Student: What is the starting design, and how does it sit on its target?

Tutor: It is a helical minibinder against cytochrome c from Paenibacillus. Nothing here comes from a binding experiment: structures and outcomes alike are computed.

Target: MTGIVLIIAAVLTGCGSSTPLDGPEDVMRIYRTSCLSCHGTELQGRVGEQTNLQQVGNRLSEEDIRTRIEQGGDIMPDFKSKLKPEEIEALAAWLADKH

Starting design: DEEEKREIIEENLKNFFWPVDRLLRRRRRRRRRRRGGPEGEEEEEEEEIEYMLQELFEDLFEETGMSRSERREFMAEIRELLREWRRRRRRRRQ

The predicted pose of the binder on its target:
């Protein structure tokens, strides 16, 4: 019994850098569907520097991120009618932890 | 699973062109005021768009776990989307 648990633990620790989408699965599904095209799987940004989300938690508060997602901006569409408020809050919380 | 993969790809294609078109319109307005080399910059924009689109599909293929044969089929569709987008840009230029 003990050897099986150790094997599972070793397998789970091997893959961190290849999956930067490390948040809750429901949040990651939303990101892949609605955000990935402009922001990328590594949060690197695809449509100019203003779409880079790497370390966004160092630049914007969680509330600022939430407002940006809700209202949109220059080239970013608003998501207020497309996503539920709790979905937007979960995205903002996940992004705010990016340092 | 396969239907979900296709939905993710289709939604990302829709979401890609809207902000890109707005960005390029803003850049073209600035260039016309300056009157500097518009033809060279347009070729650079097309190369940039092609690179962004290729990068997007590589990301989507990785996230959806597509087989090599599925990727080949989508690459043909991507090339057609690029040709159509180039034709639309030429029409707007004229």
């Amino acid at each position: 019994m003990t050897g099986i648990v150790l094997i599972i633990a070793a397998v789970l620790t091997g893959c961190g850098s290849s999956t930067p989408l490390d948040g809750p699965e429901d949040v990651m599904r939303i990101y892949r569907t609605s955000c990935l095209s402009c922001h990328g799987t590594e949060l690197q940004g695809r449509v100019g520097e203003q779409t880079n989300l790497q370390q966004v938690g160092n630049r914007l508060s969680e509330e600022d991120i939430r407002t940006r997602i809700e209202q949109g901006g220059d080239i970013m569409p608003d998501f207020k009618s497309k996503l539920k408020p709790e979905e937007i809050e979960a995205l903002a919380a996940w992004l705010a932890d990016k340092h | 699973d396969e239907e979900e993969k296709r939905e993710i790809i289709e939604e990302n294609l829709k979401n890609f062109f809207w902000p890109v078109d707005r960005l390029l319109r803003r850049r073209r307005r600035r260039r016309r005021r300056r009157r500097g080399g518009p033809e060279g910059e347009e070729e650079e924009e097309e190369e940039e768009i092609e690179y962004m689109l290729q990068e997007l599909f590589e990301d989507l293929f990785e996230e959806t776990g597509m087989s090599r044969s599925e990727r080949r089929e989508f690459m043909a569709e991507i090339r057609e989307l690029l040709r159509e987008w180039r034709r639309r840009r030429r029409r707007r230029r004229q």

The binder's first helix runs past the target's Thr33, Ser37, Val47 and Pro77, while its second lies against Leu36, Thr41 and Arg46.

Student: What does Asn12→Phe do in the binder's first helix?

Tutor: This candidate ranks far lower. Asn12 hydrogen-bonds to the target backbone at Arg32 and Ser37, whereas the Phe version finds no reliable placement. A bulky ring lacking the amide's polar groups probably suits this spot poorly. The starting design remains the working design.

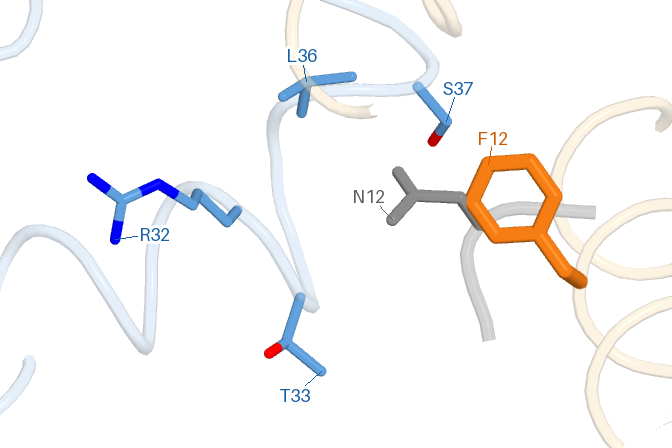
Asn12→Phe overlaid on the earlier pose near Arg32, Thr33, Leu36 and Ser37, with the old side chain gray, the new one orange and target residues blue. Each close-up shows one of several predicted models, with close polar atoms joined by dashes; only those that persist from model to model count as bonds in the text.

Student: And Arg26→Lys + Met52→Gln + Glu63→Gln?

Tutor: The modelled interaction gets stronger. Lys26 preserves the salt bridge to the target's Asp74. On the second helix, Gln52 rests against the target's Arg46, which Met only grazed, and Gln63 trades a salt bridge to Arg32 for a hydrogen bond. All three carry forward, though none can be credited alone.

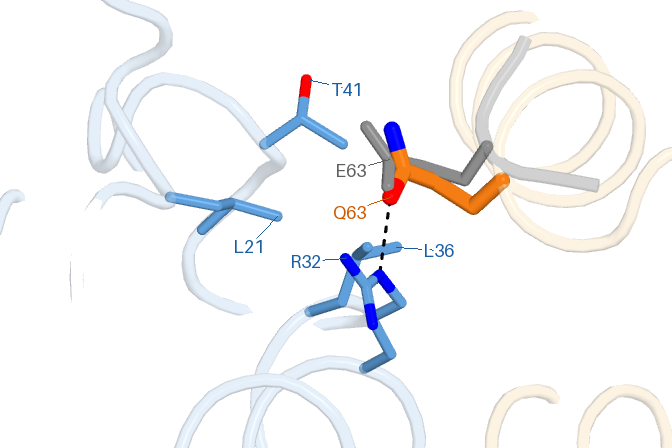
Glu63→Gln beside the target's Leu21, Arg32, Leu36 and Thr41.

Student: What about removing a charge with Glu11→Gln?

Tutor: The ranking hardly moves. Gln sits more closely against the target's Thr33, but the binder's Phe16 loses touch with Arg46. The working design keeps Glu.

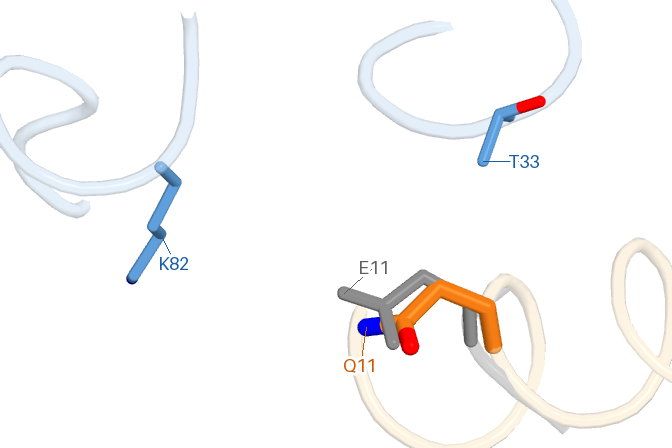
Glu11→Gln with the target's Thr33 and Lys82.

Student: How does Ile8→Gln + Lys26→Val + Asp59→Ile fare?

Tutor: Computed binding drops sharply, and the set is discarded. No dependable pose emerges. Ile8 only brushed the target's Arg32, but Lys26 and Asp59 formed salt bridges with its Asp74 and Arg46. Losing those charge pairs is a plausible cause, although neither is isolated.

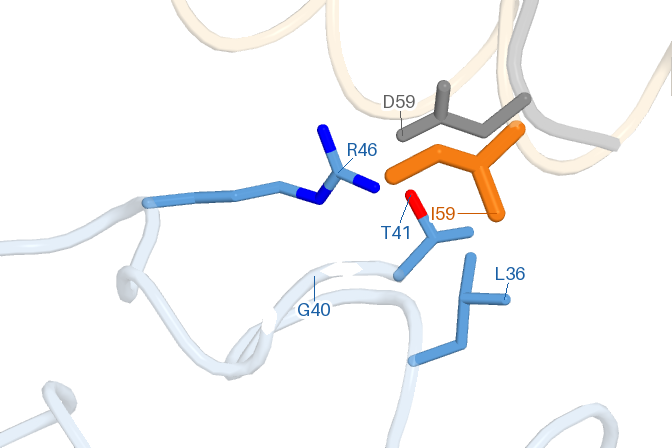
Asp59→Ile superimposed on the earlier pose, near the target's Leu36, Gly40, Thr41 and Arg46.

Student: Suppose the second helix gets Leu56→Val?

Tutor: That is computed to be unfavorable, so Leu stays. The shorter Val still meets the target's Ser37 and Arg46, while the binder's Phe16 loses its Arg46 contact. These small differences don't clearly explain the result.

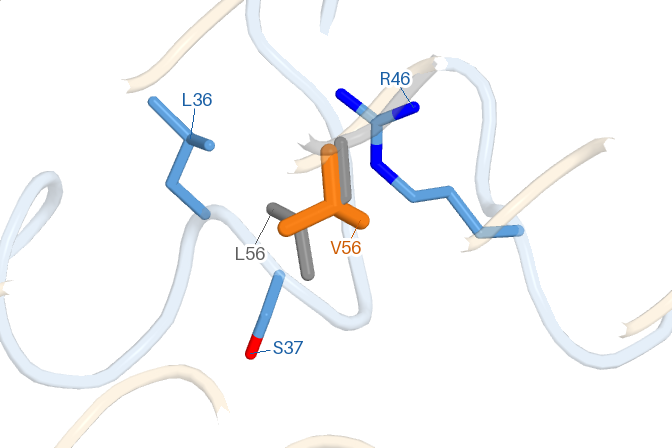
Leu56→Val with the target's Leu36, Ser37 and Arg46.

Student: What happens with Pro19→Ser, within the first helix?

Tutor: It ranks higher and joins the working design. Pro lay against the target's Cys38 and Ile75; Ser instead hydrogen-bonds to the Ile75 backbone. The binder's Asn12 also gains a backbone hydrogen bond to Ser37, and Phe16 reaches Val47. Proline disrupts helical hydrogen bonding, so removing it may help the helix settle.

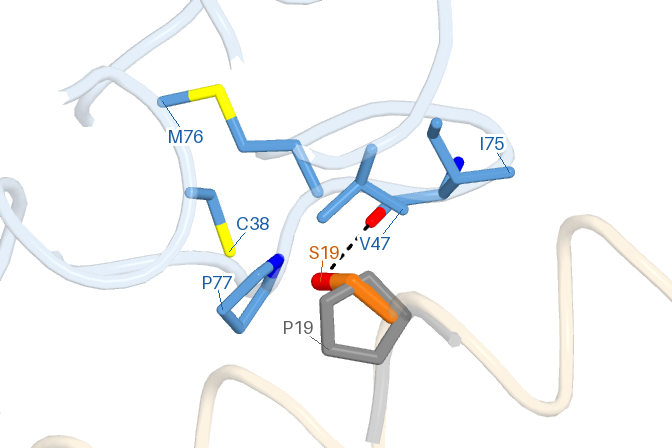
Pro19→Ser among the target's Cys38, Val47, Ile75, Met76 and Pro77.

Student: And Asn12→Tyr + Phe16→Asp + Val20→Ile + Glu55→Ser?

Tutor: The modelled interaction gets much weaker, and none is kept. No convincing placement is found. Previously, Val20 touched the target's Val47 and Glu55 skimmed Arg46. Likelier culprits are the ring replacing Asn12's hydrogen-bonding amide and the charge where Phe16 covered the target's Ser37 and Val47, but their effects can't be separated.

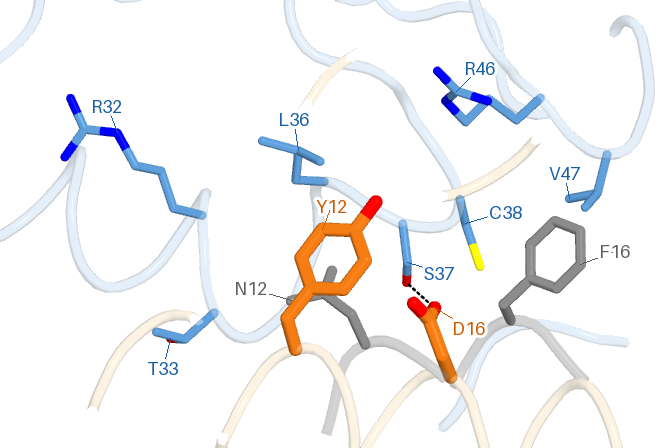
Asn12→Tyr + Phe16→Asp with target residues including Arg32, Ser37, Arg46 and Val47.

Student: What does Leu56→Val do in the current working design?

Tutor: Here computed binding goes up, and Val is adopted. It keeps Leu's contact with the target's Ser37 but leaves Arg46, which now hydrogen-bonds to the binder's Gln52 and rests against Glu55. Asn12 adds a hydrogen bond to Ser37 too. Only Ser19 distinguishes this background from the earlier one, so the preferred side chain seems to depend on how the other helix sits.

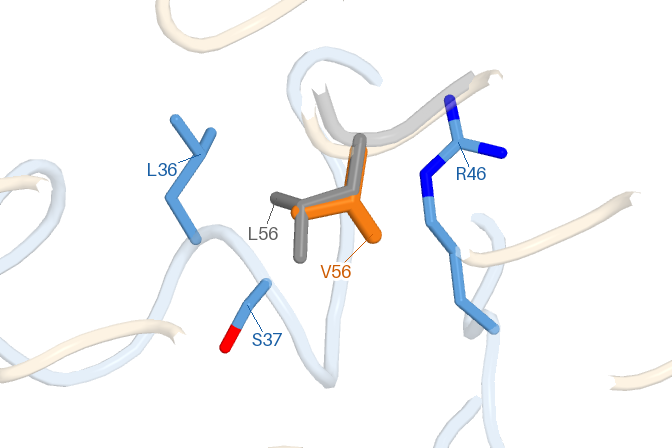
Leu56→Val in the Ser19 background, near the target's Leu36, Ser37 and Arg46.

Student: How about Trp18→Tyr + Val20→Ala + Phe57→Glu + Leu82→Phe?

Tutor: The combination is computed to be favorable, and all four enter the working design. Tyr18 keeps the target's Pro77 but gives up Trp's contacts with Ile75 and Met76, and Ala20 scarcely reaches Val47, where Val rested. Binder positions 57 and 82 make no lasting target contact before or after. The contacts don't account for this gain.

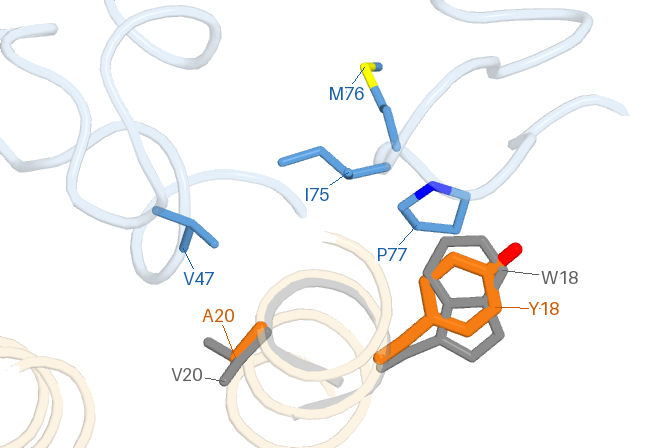
Trp18→Tyr + Val20→Ala beside the target's Val47, Ile75, Met76 and Pro77.

Student: What if position 56 turns polar, with Val56→Ser?

Tutor: Computed binding is essentially level, so Val remains. Ser still touches the target's Ser37 and hydrogen-bonds to its backbone, while the binder's Asn12 and Asn15 gain contacts with Leu36 and Phe79. Extra contacts needn't bring a net benefit.

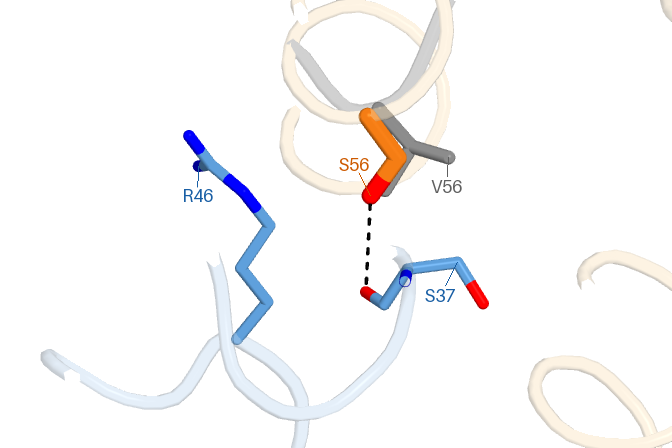
Val56→Ser with the target's Ser37 and Arg46.

Student: And Asp1→Ser + Lys14→Arg + Ser19→Ala + Glu73→Val?

Tutor: This ranks about the same and isn't retained. Binder positions 1 and 73 stay clear of the target, and Arg14, like Lys, leaves a positive charge near the target's Lys82. Ala19 swaps the Ile75 hydrogen bond for nonpolar contact with Val47 and Ile75, hinting that a small non-proline residue matters more than the hydroxyl.

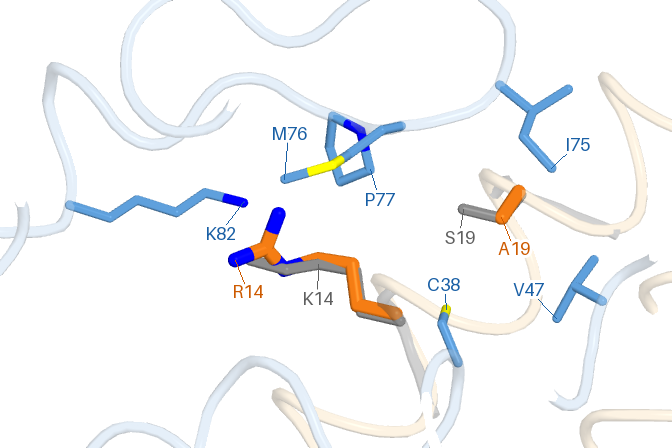
Ser19→Ala + Lys14→Arg with target residues including Val47, Ile75 and Lys82.

Student: What comes of Glu7→Ala in the first helix?

Tutor: The modelled interaction is practically unchanged. Neither side chain steadily touches the target, which probably explains the indifference. Glu stays.

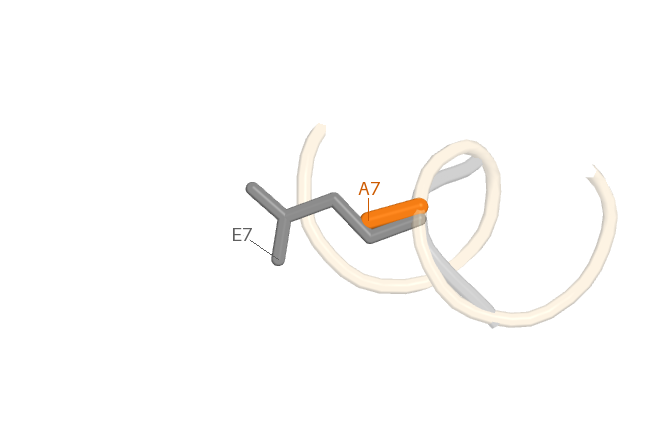
Glu7→Ala, with no target residue close enough to draw.

Student: How does Asn12→Phe behave in this background?

Tutor: It ranks lower, so Asn is kept. Phe now finds a pose against the target's Arg32, Thr33, Leu36 and Ser37, retaining the hydrogen bond from its own backbone to Ser37. However, Asn's side-chain bonds to Ser37 and the nearby target backbone vanish, and nonpolar contact apparently can't compensate.

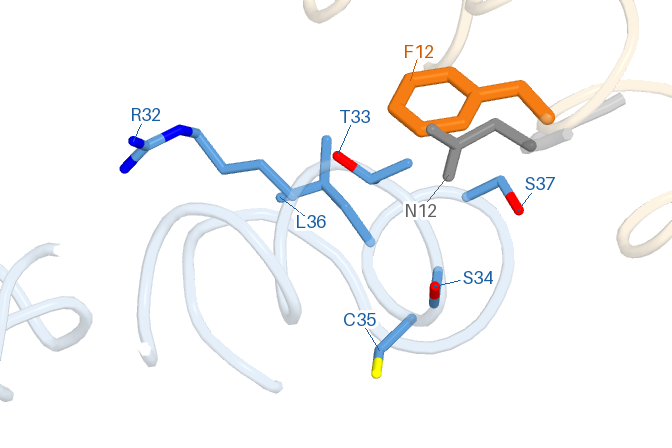
Asn12→Phe beside the target's stretch from Arg32 to Ser37.

Student: And Phe17→Asn, further along that helix?

Tutor: Computed binding goes down, and Phe stays. Neither residue has a persistent target contact, and the binder's Ser19 even gains one with Val47. The interface offers no explanation; perhaps Phe supports the binder's own fold.

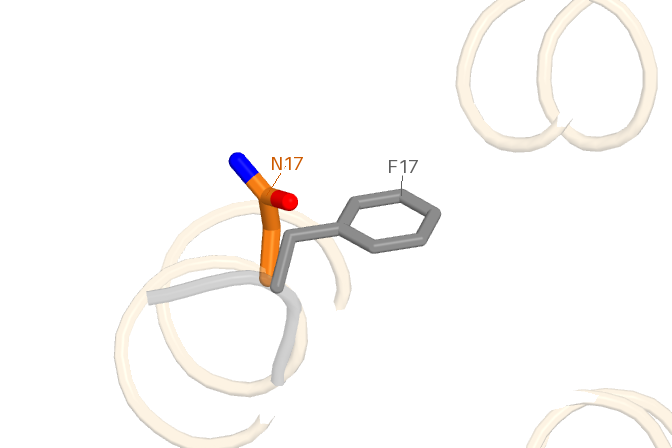
Phe17→Asn, with no target residue near enough to show.

Student: What about Glu11→Gln + Ala20→Ile + Arg22→Lys + Leu60→Arg?

Tutor: That set is computed to be strongly unfavorable and is dropped. Gln11 loses the target's Thr33 and a salt bridge that Glu now makes with Lys82. Lys22 still touches Ile75 but lacks Arg's hydrogen bond to the Asp74 backbone, while Ile20 gains closer contact with Val47. Arg60 exchanges Leu's nonpolar contact with Leu36 for hydrogen bonds to Arg32 and Ser37. The binder's Asn12 and Asn15 lose hydrogen bonds, possibly because Arg60 intrudes, though no replacement can be singled out.

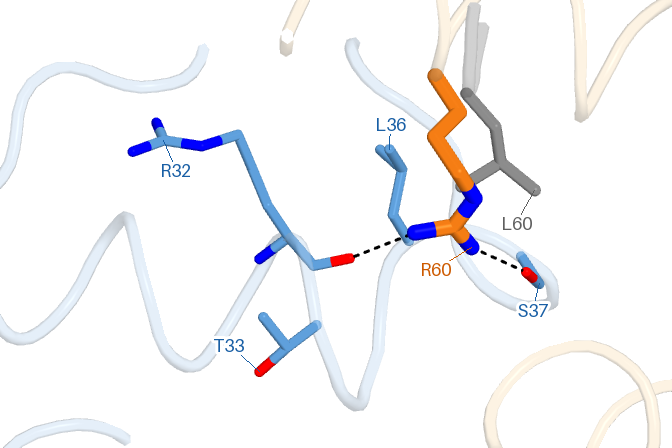
Leu60→Arg near the target's Arg32, Thr33, Leu36 and Ser37.

Student: And Glu11→Met + Lys26→Arg + Glu55→Asp?

Tutor: The modelled interaction gets weaker, so the working design stands. Met11 touches the target's Thr33 but cannot pair with Lys82. Arg26 keeps the Asp74 salt bridge and adds a hydrogen bond to Gln50. The shorter Asp55 hardly reaches Arg46, which also loses its hydrogen bond to the binder's Gln52. These polar losses may outweigh the gains.

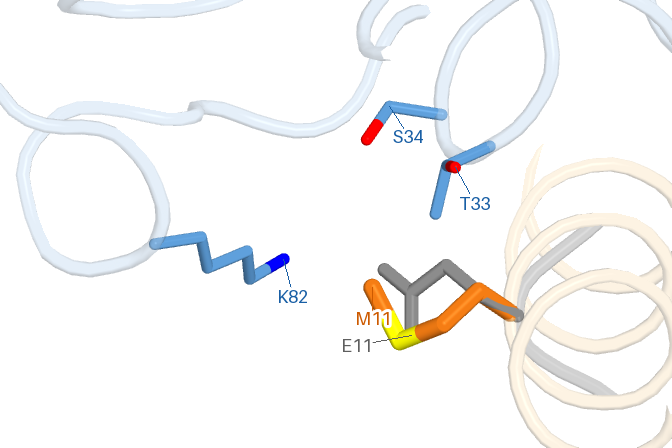
Glu11→Met with the target's Thr33, Ser34 and Lys82.

Student: Which design comes out best overall?

Tutor: The one carrying Trp18→Tyr + Pro19→Ser + Val20→Ala + Arg26→Lys + Met52→Gln + Leu56→Val + Phe57→Glu + Glu63→Gln + Leu82→Phe. It ranks far higher than the start, with a confidently predicted interface.

Final design: DEEEKREIIEENLKNFFYSADRLLRKRRRRRRRRRGGPEGEEEEEEEEIEYQLQEVEEDLFEQTGMSRSERREFMAEIRELFREWRRRRRRRRQ

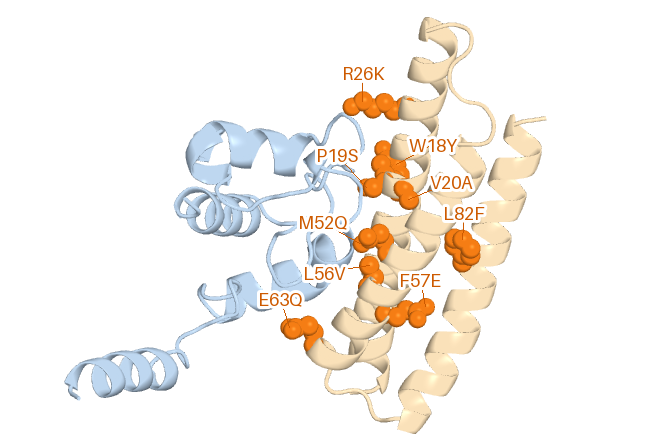
The whole final complex, target pale blue and binder pale orange, with side chains that differ from the start as orange spheres.

Student: So what does this target want from a binder?

Tutor: The predictions most clearly favor Asn at binder position 12, hydrogen-bonding around the target's Arg32, Thr33 and Ser37. They also favor a small residue at 19 beside Ile75 and, with Ser there, Val or Ser at 56 against Ser37.

Other preferences rest on grouped replacements and are less certain. The binder's Glu11, Lys26 and Asp59 complement the target's Lys82, Asp74 and Arg46. Gln52 and Glu55 also meet Arg46, and Arg22 reaches the Asp74 backbone. Nonpolar contact comes from the binder's Phe16 on Val47, Tyr18 on Pro77 and Leu60 on Leu36.

The predictions argue against an aromatic ring at 12, proline at 19, and Asn in place of Phe17, even though 17 lies off the interface. More tentatively, they discourage removing the salt bridges or putting a charge at 16 or 60.